# Shaping a minibinder for a PTS EIIA domain

The target is a PTS EIIA type-2 domain-containing protein from Schleiferilactobacillus.

Target sequence: MRIDVYPTTTIGFRPTLTAVGAYLAARGIVPSASVFCETALAREQLGSTSIGAGLMVPHYMAAGFTPARLVLVPIHADASWAGVDGEPIQLLLITCFDPAMPQPAFRDLLRALADPNNGARLIQTPDAELAAVAAKMMKMEDNNGLN

Starting minibinder: MSLEEIKKKLKELEDSGKYLLRYYYDKEENALVVIIFPLFEDEYEEIFGKPIHSLIIKIFPDEIDLDFEIKNSSAKLITEEEAEAISKKIKLSN

This is the structural model for those sequences.
């Protein structure tokens, strides 16, 4: 499991996905910004990955994508787009994985986010500490450095 | 479908480990609202006669509204514990 923190002031969901895609593509992690963005949007078209309370969980699913990666995107803009409950989106948790492989860490993260206090904690966490707090929700302390 | 049957189904979904459930309460309508979010695409199922990719359900004492939009409502985010307490209260009011 890899964890990135990509704080942004970008306004809008598609521009934010494009910016994250460019960041990952520059590092050889995804084929291009456009492949990343269109792949995530294709999943979004099936149903929003907004889980309410300022959180959204976009999915980049690609065959052979290893290691799995979480890209945490704190939104530091005054005017963000709204989730399904009308709250402005404040944090993206972009899950990047091979859909043919089990993903127990992402399952644990999403189970933790069922408690609204955990989502609020992530939103209130400073950018420098965010990866460590998210890792604890994924129980990565037991899997430190393992893929 | 009765409130009891709805609660049983929601518990089955939660216990399956395939879905995230997030709860809201609409005080004006005395109604429970649930977001049902699938954890993985490959575990896609139909629930309450609808495909699940992101399902929002408003539950009245004795019926379900599957076309509900939270953002146009008085529904407010609550904890699972609060949702359980409210579910019992709704049953007693009927």
């Amino acid at each position: 499991m890899r964890i990135d923190v990509y704080p942004t002031t970008t306004i809008g969901f598609r521009p934010t996905l494009t910016a994250v895609g460019a960041y990952l593509a520059a590092r050889g992690i995804v084929p291009s910004a456009s492949v990343f963005c269109e792949t995530a949007l294709a999943r979004e078209q099936l149903g929003s990955t907004s889980i309410g309370a300022g959180l959204m969980v976009p999915h980049y699913m690609a065959a052979g994508f290893t290691p799995a990666r979480l890209v945490l995107v704190p939104i530091h803009a005054d005017a963000s787009w709204a989730g399904v409950d009308g709250e402005p989106i404040q944090l993206l948790l972009i899950t990047c994985f091979d859909p043919a492989m089990p993903q127990p860490a992402f399952r644990d993260l999403l189970r933790a986010l069922a408690d609204p206090n955990n989502g609020a904690r992530l939103i209130q966490t400073p950018d420098a500490e965010l990866a460590a707090v998210a890792a604890k929700m994924m129980k990565m302390e037991d899997n430190n450095g393992l893929n | 479908m009765s409130l009891e049957e709805i609660k049983k189904k929601l518990k089955e979904l939660e216990d399956s480990g395939k879905y995230l459930l997030r709860y809201y309460y609409d005080k004006e309508e005395n109604a429970l609202v649930v977001i049902i979010f699938p954890l993985f695409e490959d575990e896609y199922e139909e629930i309450f006669g609808k495909p699940i990719h992101s399902l929002i359900i408003k539950i009245f004492p004795d019926e379900i509204d599957l076309d509900f939009e939270i953002k146009n409502s008085s529904a407010k985010l609550i904890t699972e514990e609060e949702a359980e307490a409210i579910s019992k209260k709704i049953k007693l009011s009927n």

The structures here are computed rather than measured, so every effect on binding is a prediction.

## Around the target's D85

The first mutant combines Y24K and H53M. In this model, the pair appears to leave the binder far worse at binding the target. In the starting design, Y24 on the first strand rests against the target's D85 and hydrogen-bonds to it. The binder's loop residue H53 touches the target's L46, and its backbone bonds to the target's R43. The mutant cannot be placed reliably on the target, so its contacts are unknown, and neither substitution can be blamed alone. The starting design remains the current lead.

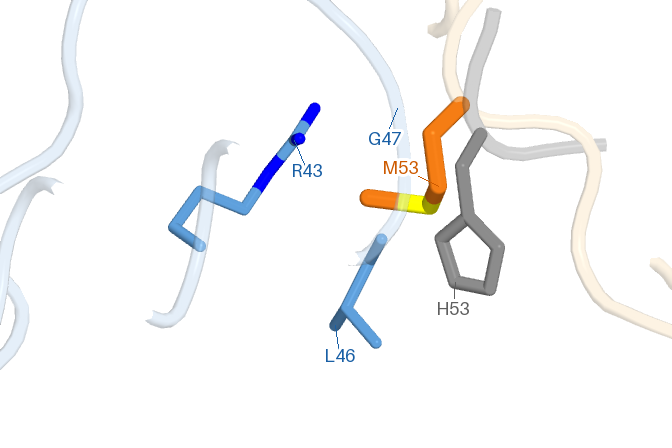
H53M near the target's R43, L46 and G47, with the old side chain in gray, the new one in orange and target residues in blue. In every panel, a dashed line is a polar contact in that particular model; the text goes by what most predictions agree on, which may be fewer bonds.

Next comes Y24H alone, and predicted affinity drops steeply. Again, no dependable bound arrangement emerges. Histidine is aromatic and can form hydrogen bonds, but it is smaller and more polar than tyrosine, so it may cover too little of the surface around the target's D85.

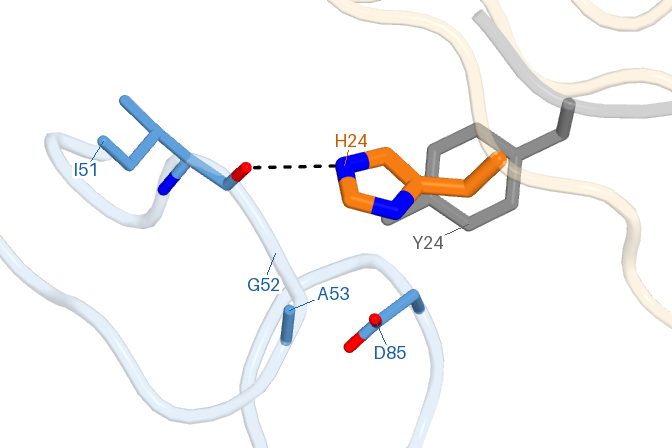
Y24H beside the target's I51, G52, A53 and D85.

Pairing F40K with K71F seems to hurt predicted binding badly. In the current lead, the loop residue F40 lies against the target's F97, Q103 and R107, while K71, in another binder loop, meets the target's D85. The mutant's position on the target is uncertain. Plausibly, it suffers from putting a charge where a ring was packed, from removing a positive charge near an aspartate, or from both.

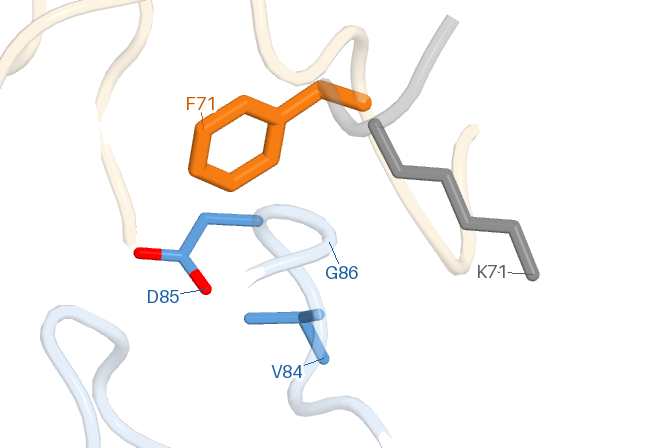
K71F beside the target's V84, D85 and G86.

Bearing F37Y, K71I and L77V, the binder is predicted to hold the target less strongly. On the binder's second strand, Y37 still touches the target's T49 and I51, but hydrogen-bonds to its H59 where phenylalanine packed against it. The binder's I71 adds a backbone bond to the target's V84, although neighboring I70 loses the target's D85. The binder's V77, in a loop, still meets the target's P116. The new hydrogen bonds apparently do not make up for what is lost.

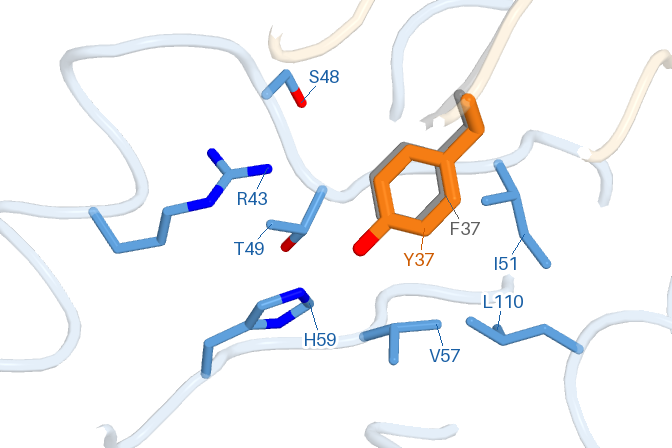
F37Y among the target's R43, S48, T49, I51, V57, H59 and L110.

The K71H mutant behaves in the model as a weaker binder. Lysine lay against the target's D85, whereas histidine only grazes its V84, and the binder's E41 also stops packing against the target's R43. A long, positive side chain probably suits this acidic spot better than a short, mostly neutral ring.

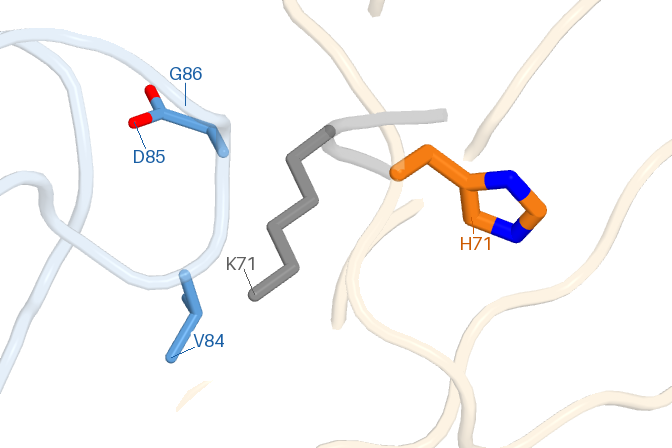
K71H near the target's V84, D85 and G86.

## The binder's strands and nearby loops

Modeling I35V, E41I and L77H together suggests poorer binding. The binder's I35, on the second strand, only brushed the target, and valine makes no lasting contact. Replacing the binder's loop residue E41 removes a salt bridge to the target's R43. The binder's H77 gains a hydrogen bond to the backbone of the target's A114, but its Y24 lets go of the target's D85. Any of these losses could contribute, and the starting design stays the current lead.

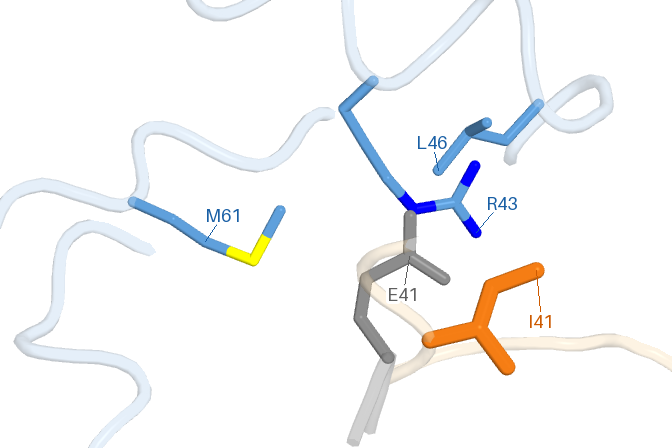
E41I beside the target's R43, L46 and M61.

The next mutant carries Y24W, I35L and F48G, which in this model appear to leave the binder better at binding. The binder's W24 gives up tyrosine's hydrogen bond but spreads its larger ring over the target's G52 and D85, while L35 settles against the target's I51. The binder's loop position 48 has no lasting contact before or after.

Nearby, the binder's R22 gains a hydrogen bond to the backbone of the target's G52, its F37 reaches the target's L110, and its L39 backbone bonds to the target's R107. Some contacts go, including that of the binder's F40 with the target's Q103. A closer fit around the target's I51 and G52 is a reasonable explanation, though no substitution is isolated. All three carry forward into the current lead.

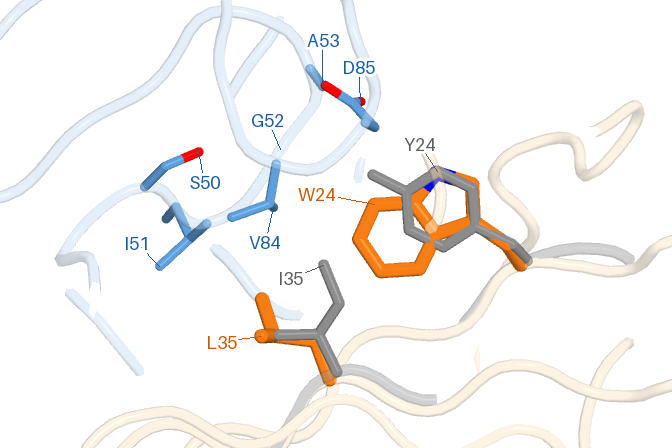
Y24W and I35L near the target's S50, I51, G52, A53, V84 and D85.

With W24Y and H53F, predicted affinity goes down. The binder's restored tyrosine regains its hydrogen bond to the target's D85, but both it and the binder's R22 lose their hold on the target's G52. The binder's F53 still touches the target's L46 but lacks the backbone bond to the target's R43. This fits a preference for tryptophan at position 24, although H53F could also be responsible.

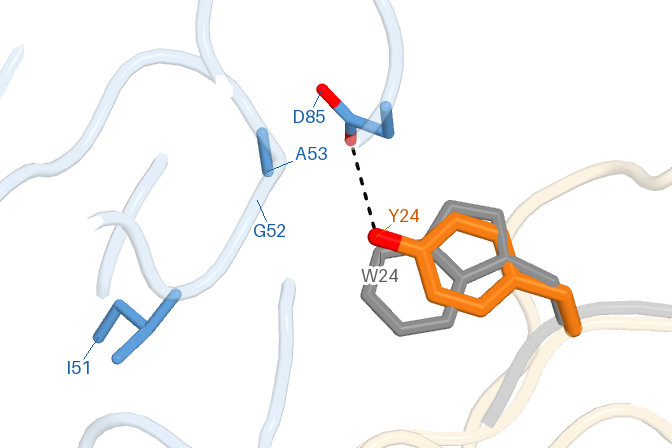
W24Y beside the target's I51, G52, A53 and D85.

## The target's R111, P116 and D85

Combining I6L and E14D seems to help predicted binding. Both sit in the binder's first helix, where position 6 makes no lasting target contact with either side chain. The binder's E14 made none either, but the shorter D14 forms a salt bridge and a backbone hydrogen bond with the target's R111. That arginine also bonds to the backbone of the binder's Y19, in place of G17, and packs against the binder's L39.

Aspartate may hold the arginine where more of the binder can engage it, though an internal effect of I6L cannot be excluded. Both substitutions join the current lead.

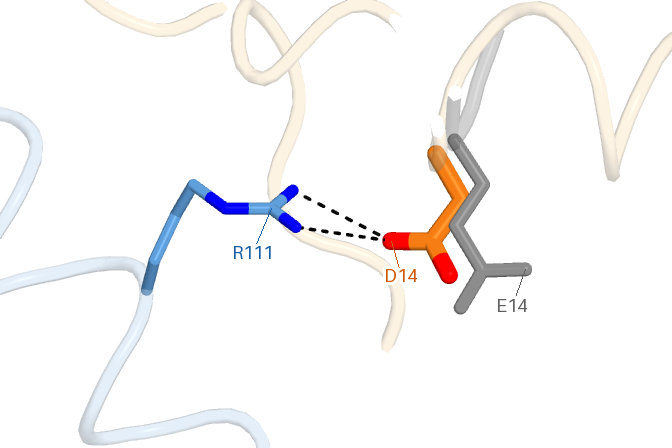
E14D beside the target's R111.

Bearing L77I, the binder is expected to bind less strongly. Both side chains touch the target's P116, so the local contacts do not explain the result. Isoleucine branches closer to the backbone and may shift how the binder sits, which would fit the loss of a hydrogen bond from the binder's H53 to the backbone of the target's L46.

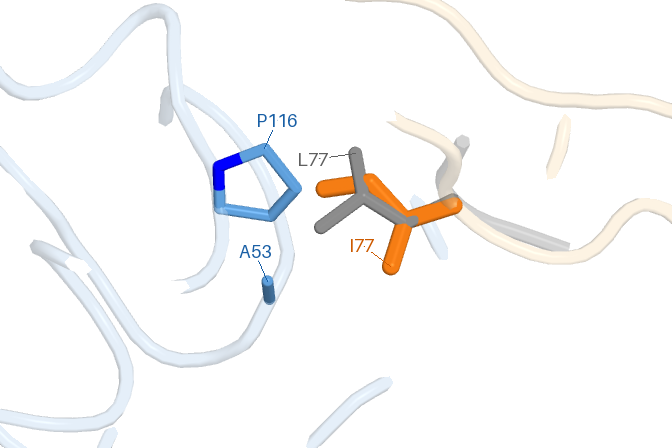
L77I near the target's A53 and P116.

The mutant with I70L and L77I behaves as a poorer binder in the prediction. The binder's loop positions 70 and 77 still meet the target's D85 and P116 respectively, yet its D14 and Y19 lose their bonds to the target's R111. Since L77I is unfavorable alone, this says little about I70L.

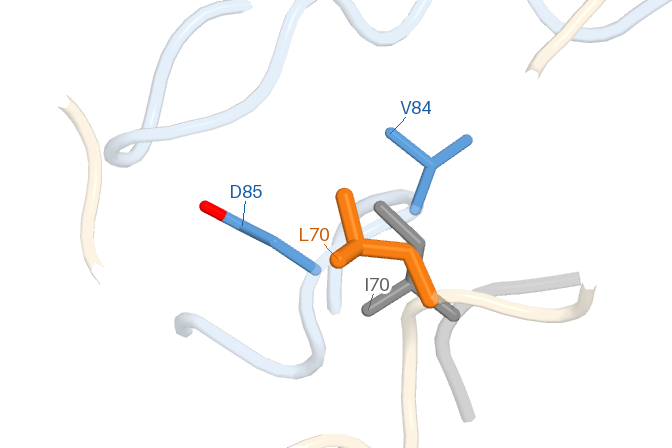
I70L beside the target's V84 and D85.

## The nonpolar center and its surroundings

Modeling G17N, Y19T and L35K suggests much poorer binding. The binder's K35 leaves the target's I51, instead touching its V84 and bonding to the backbone of its S48. The backbone of the binder's loop residue N17 bonds to the target's R107, but binder positions 14 and 19 both release the target's R111. Placing a charge in a nonpolar contact is a likely cost, as is losing the grip on that arginine.

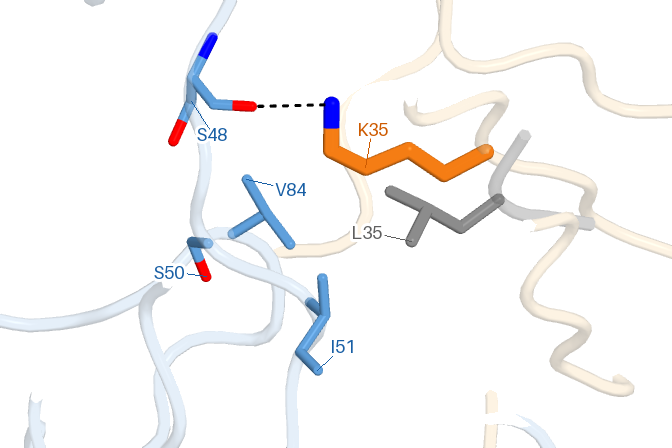
L35K among the target's S48, S50, I51 and V84.

In this model, F40L with L77F appears to leave the binder worse at binding. The current lead's F40 fills a pocket lined by the target's H59, T95, F97, Q103, F106, R107 and L110, whereas leucine merely skims R107. The binder's F77 adds contact with the target's A53, and its E41 forms a salt bridge with the target's R43. These gains probably cannot repay the loss of a broad ring from a partly aromatic pocket.

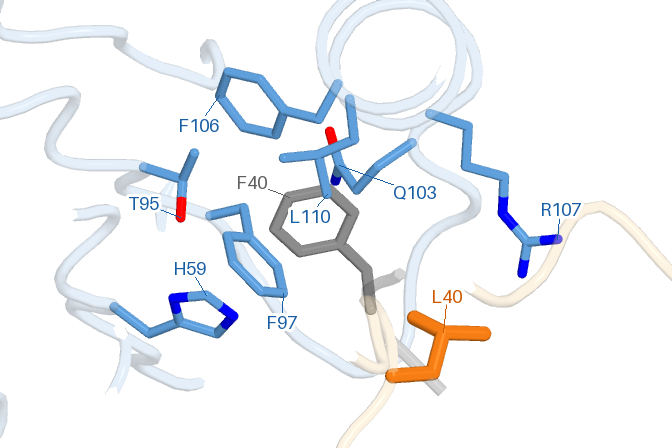
F40L among the target's H59, T95, F97, Q103, F106, R107 and L110.

For Y19F, on the binder's first strand, computed affinity falls. Only a hydroxyl is removed, yet the residue's backbone bond to the target's R111 disappears. The binder's F37 also loses the target's L110, and its F40 loses the target's H59 and T95. The effect seems indirect: the hydroxyl may help hold this part of the binder in position.

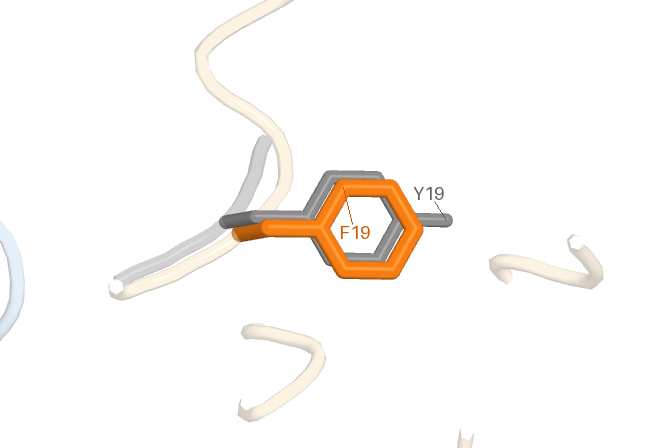
Y19F, with no target residue close enough to be drawn.

## The binder's tail, second strand and loops

K91A seems not to matter for predicted binding. This position lies near the binder's C-terminus, where neither lysine nor alanine keeps contact with the target, so there is presumably little to gain or lose. The current lead retains K91.

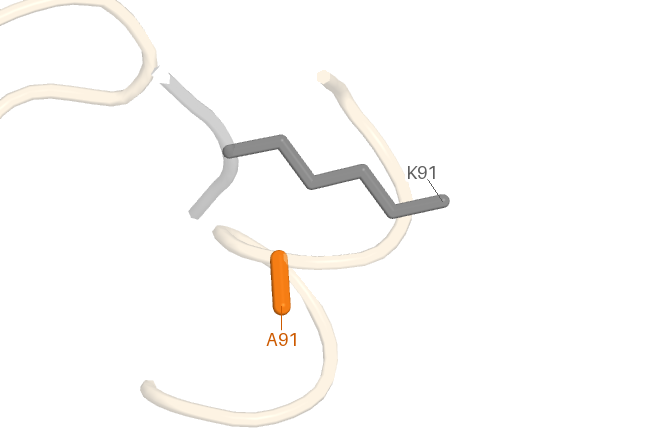
K91A, with no target residue near enough to appear.

Bearing F37Q, S73N and L77V, the binder is predicted to bind far less strongly. Its F37 spanned the target's T49, I51, V57, H59 and L110. Glutamine keeps only the T49 packing, while bonding to the target backbone at S48 and S50. The binder's R22 also loses its bonds to the target's G52 and L113. In the binder's loops, N73 just brushes the target's D85 and V77 stays on the target's P116. Uncovering the largely nonpolar patch beneath the ring is the likeliest cause, though the other substitutions may contribute.

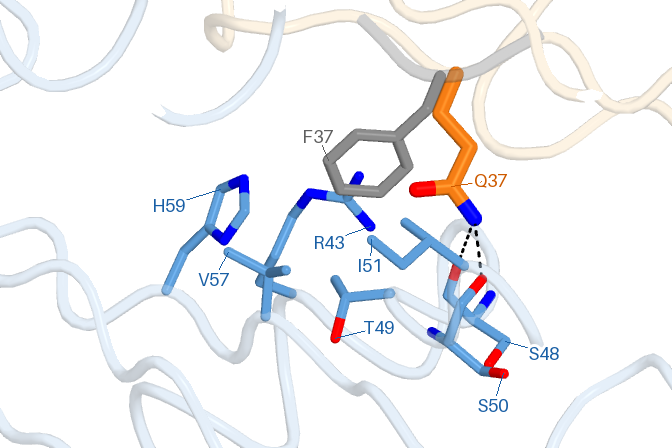
F37Q among the target's R43, S48, T49, S50, I51, V57 and H59.

The I70M mutant behaves in the model as an improved binder. Isoleucine touched only the target's D85, while methionine keeps that contact and also reaches the target's V84. Its longer, flexible side chain seems to pick up nonpolar surface without disturbing other contacts. I70M joins the current lead.

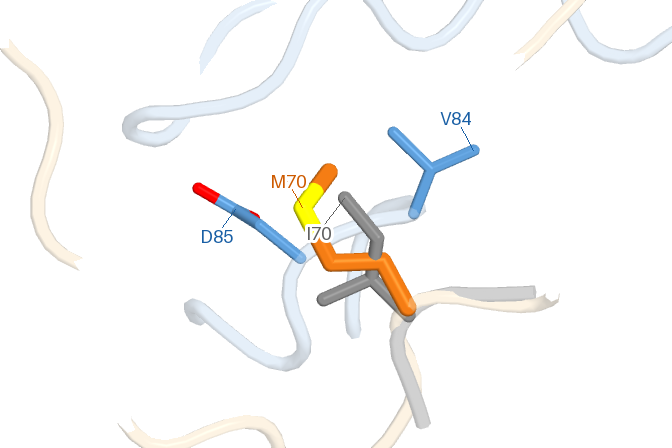
I70M beside the target's V84 and D85.

## The whole interface

The best design carries I6L, E14D, Y24W, I35L, F48G and I70M. It is predicted to bind far better than the starting design, with a confidently modeled interface.

Final sequence: MSLEELKKKLKELDDSGKYLLRYWYDKEENALVVLIFPLFEDEYEEIGGKPIHSLIIKIFPDEIDLDFEMKNSSAKLITEEEAEAISKKIKLSN

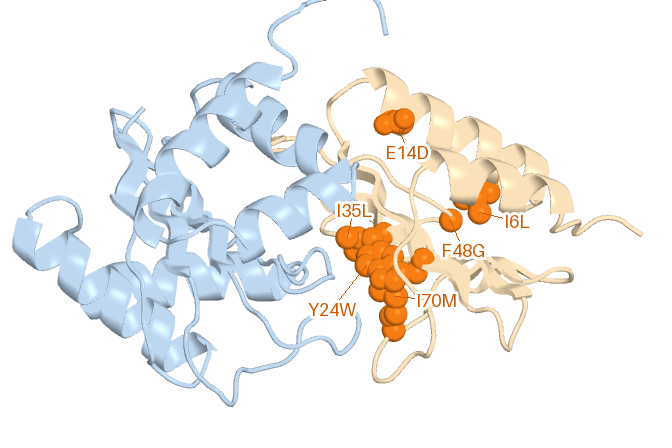
The final complex, with the target in pale blue, the binder in pale orange and side chains that differ from the start as orange spheres.

The predictions favor an aromatic center on the binder, with F37 over the target's I51, V57 and H59, and F40 in the pocket by the target's F97 and F106. Beside it, they favor the binder's W24 and L35, introduced together, against the target's loop at I51 and G52, whose backbone bonds to the binder's R22.

Around this center, the favored binder has an aspartate at 14 and a tyrosine at 19 for the target's R111, a flexible methionine at 70 and a lysine at 71 near the target's V84 and D85, and a leucine at 77 against the target's P116. It also keeps H53 by the target's R43 and L46, although that position is never tested alone.

The predictions argue against shrinking the binder's central rings or putting isoleucine at 77. Above all, they disfavor charged or strongly polar side chains at binder positions 24, 35, 37 and 40: every mutant with a large predicted loss carries one, even where it makes new hydrogen bonds.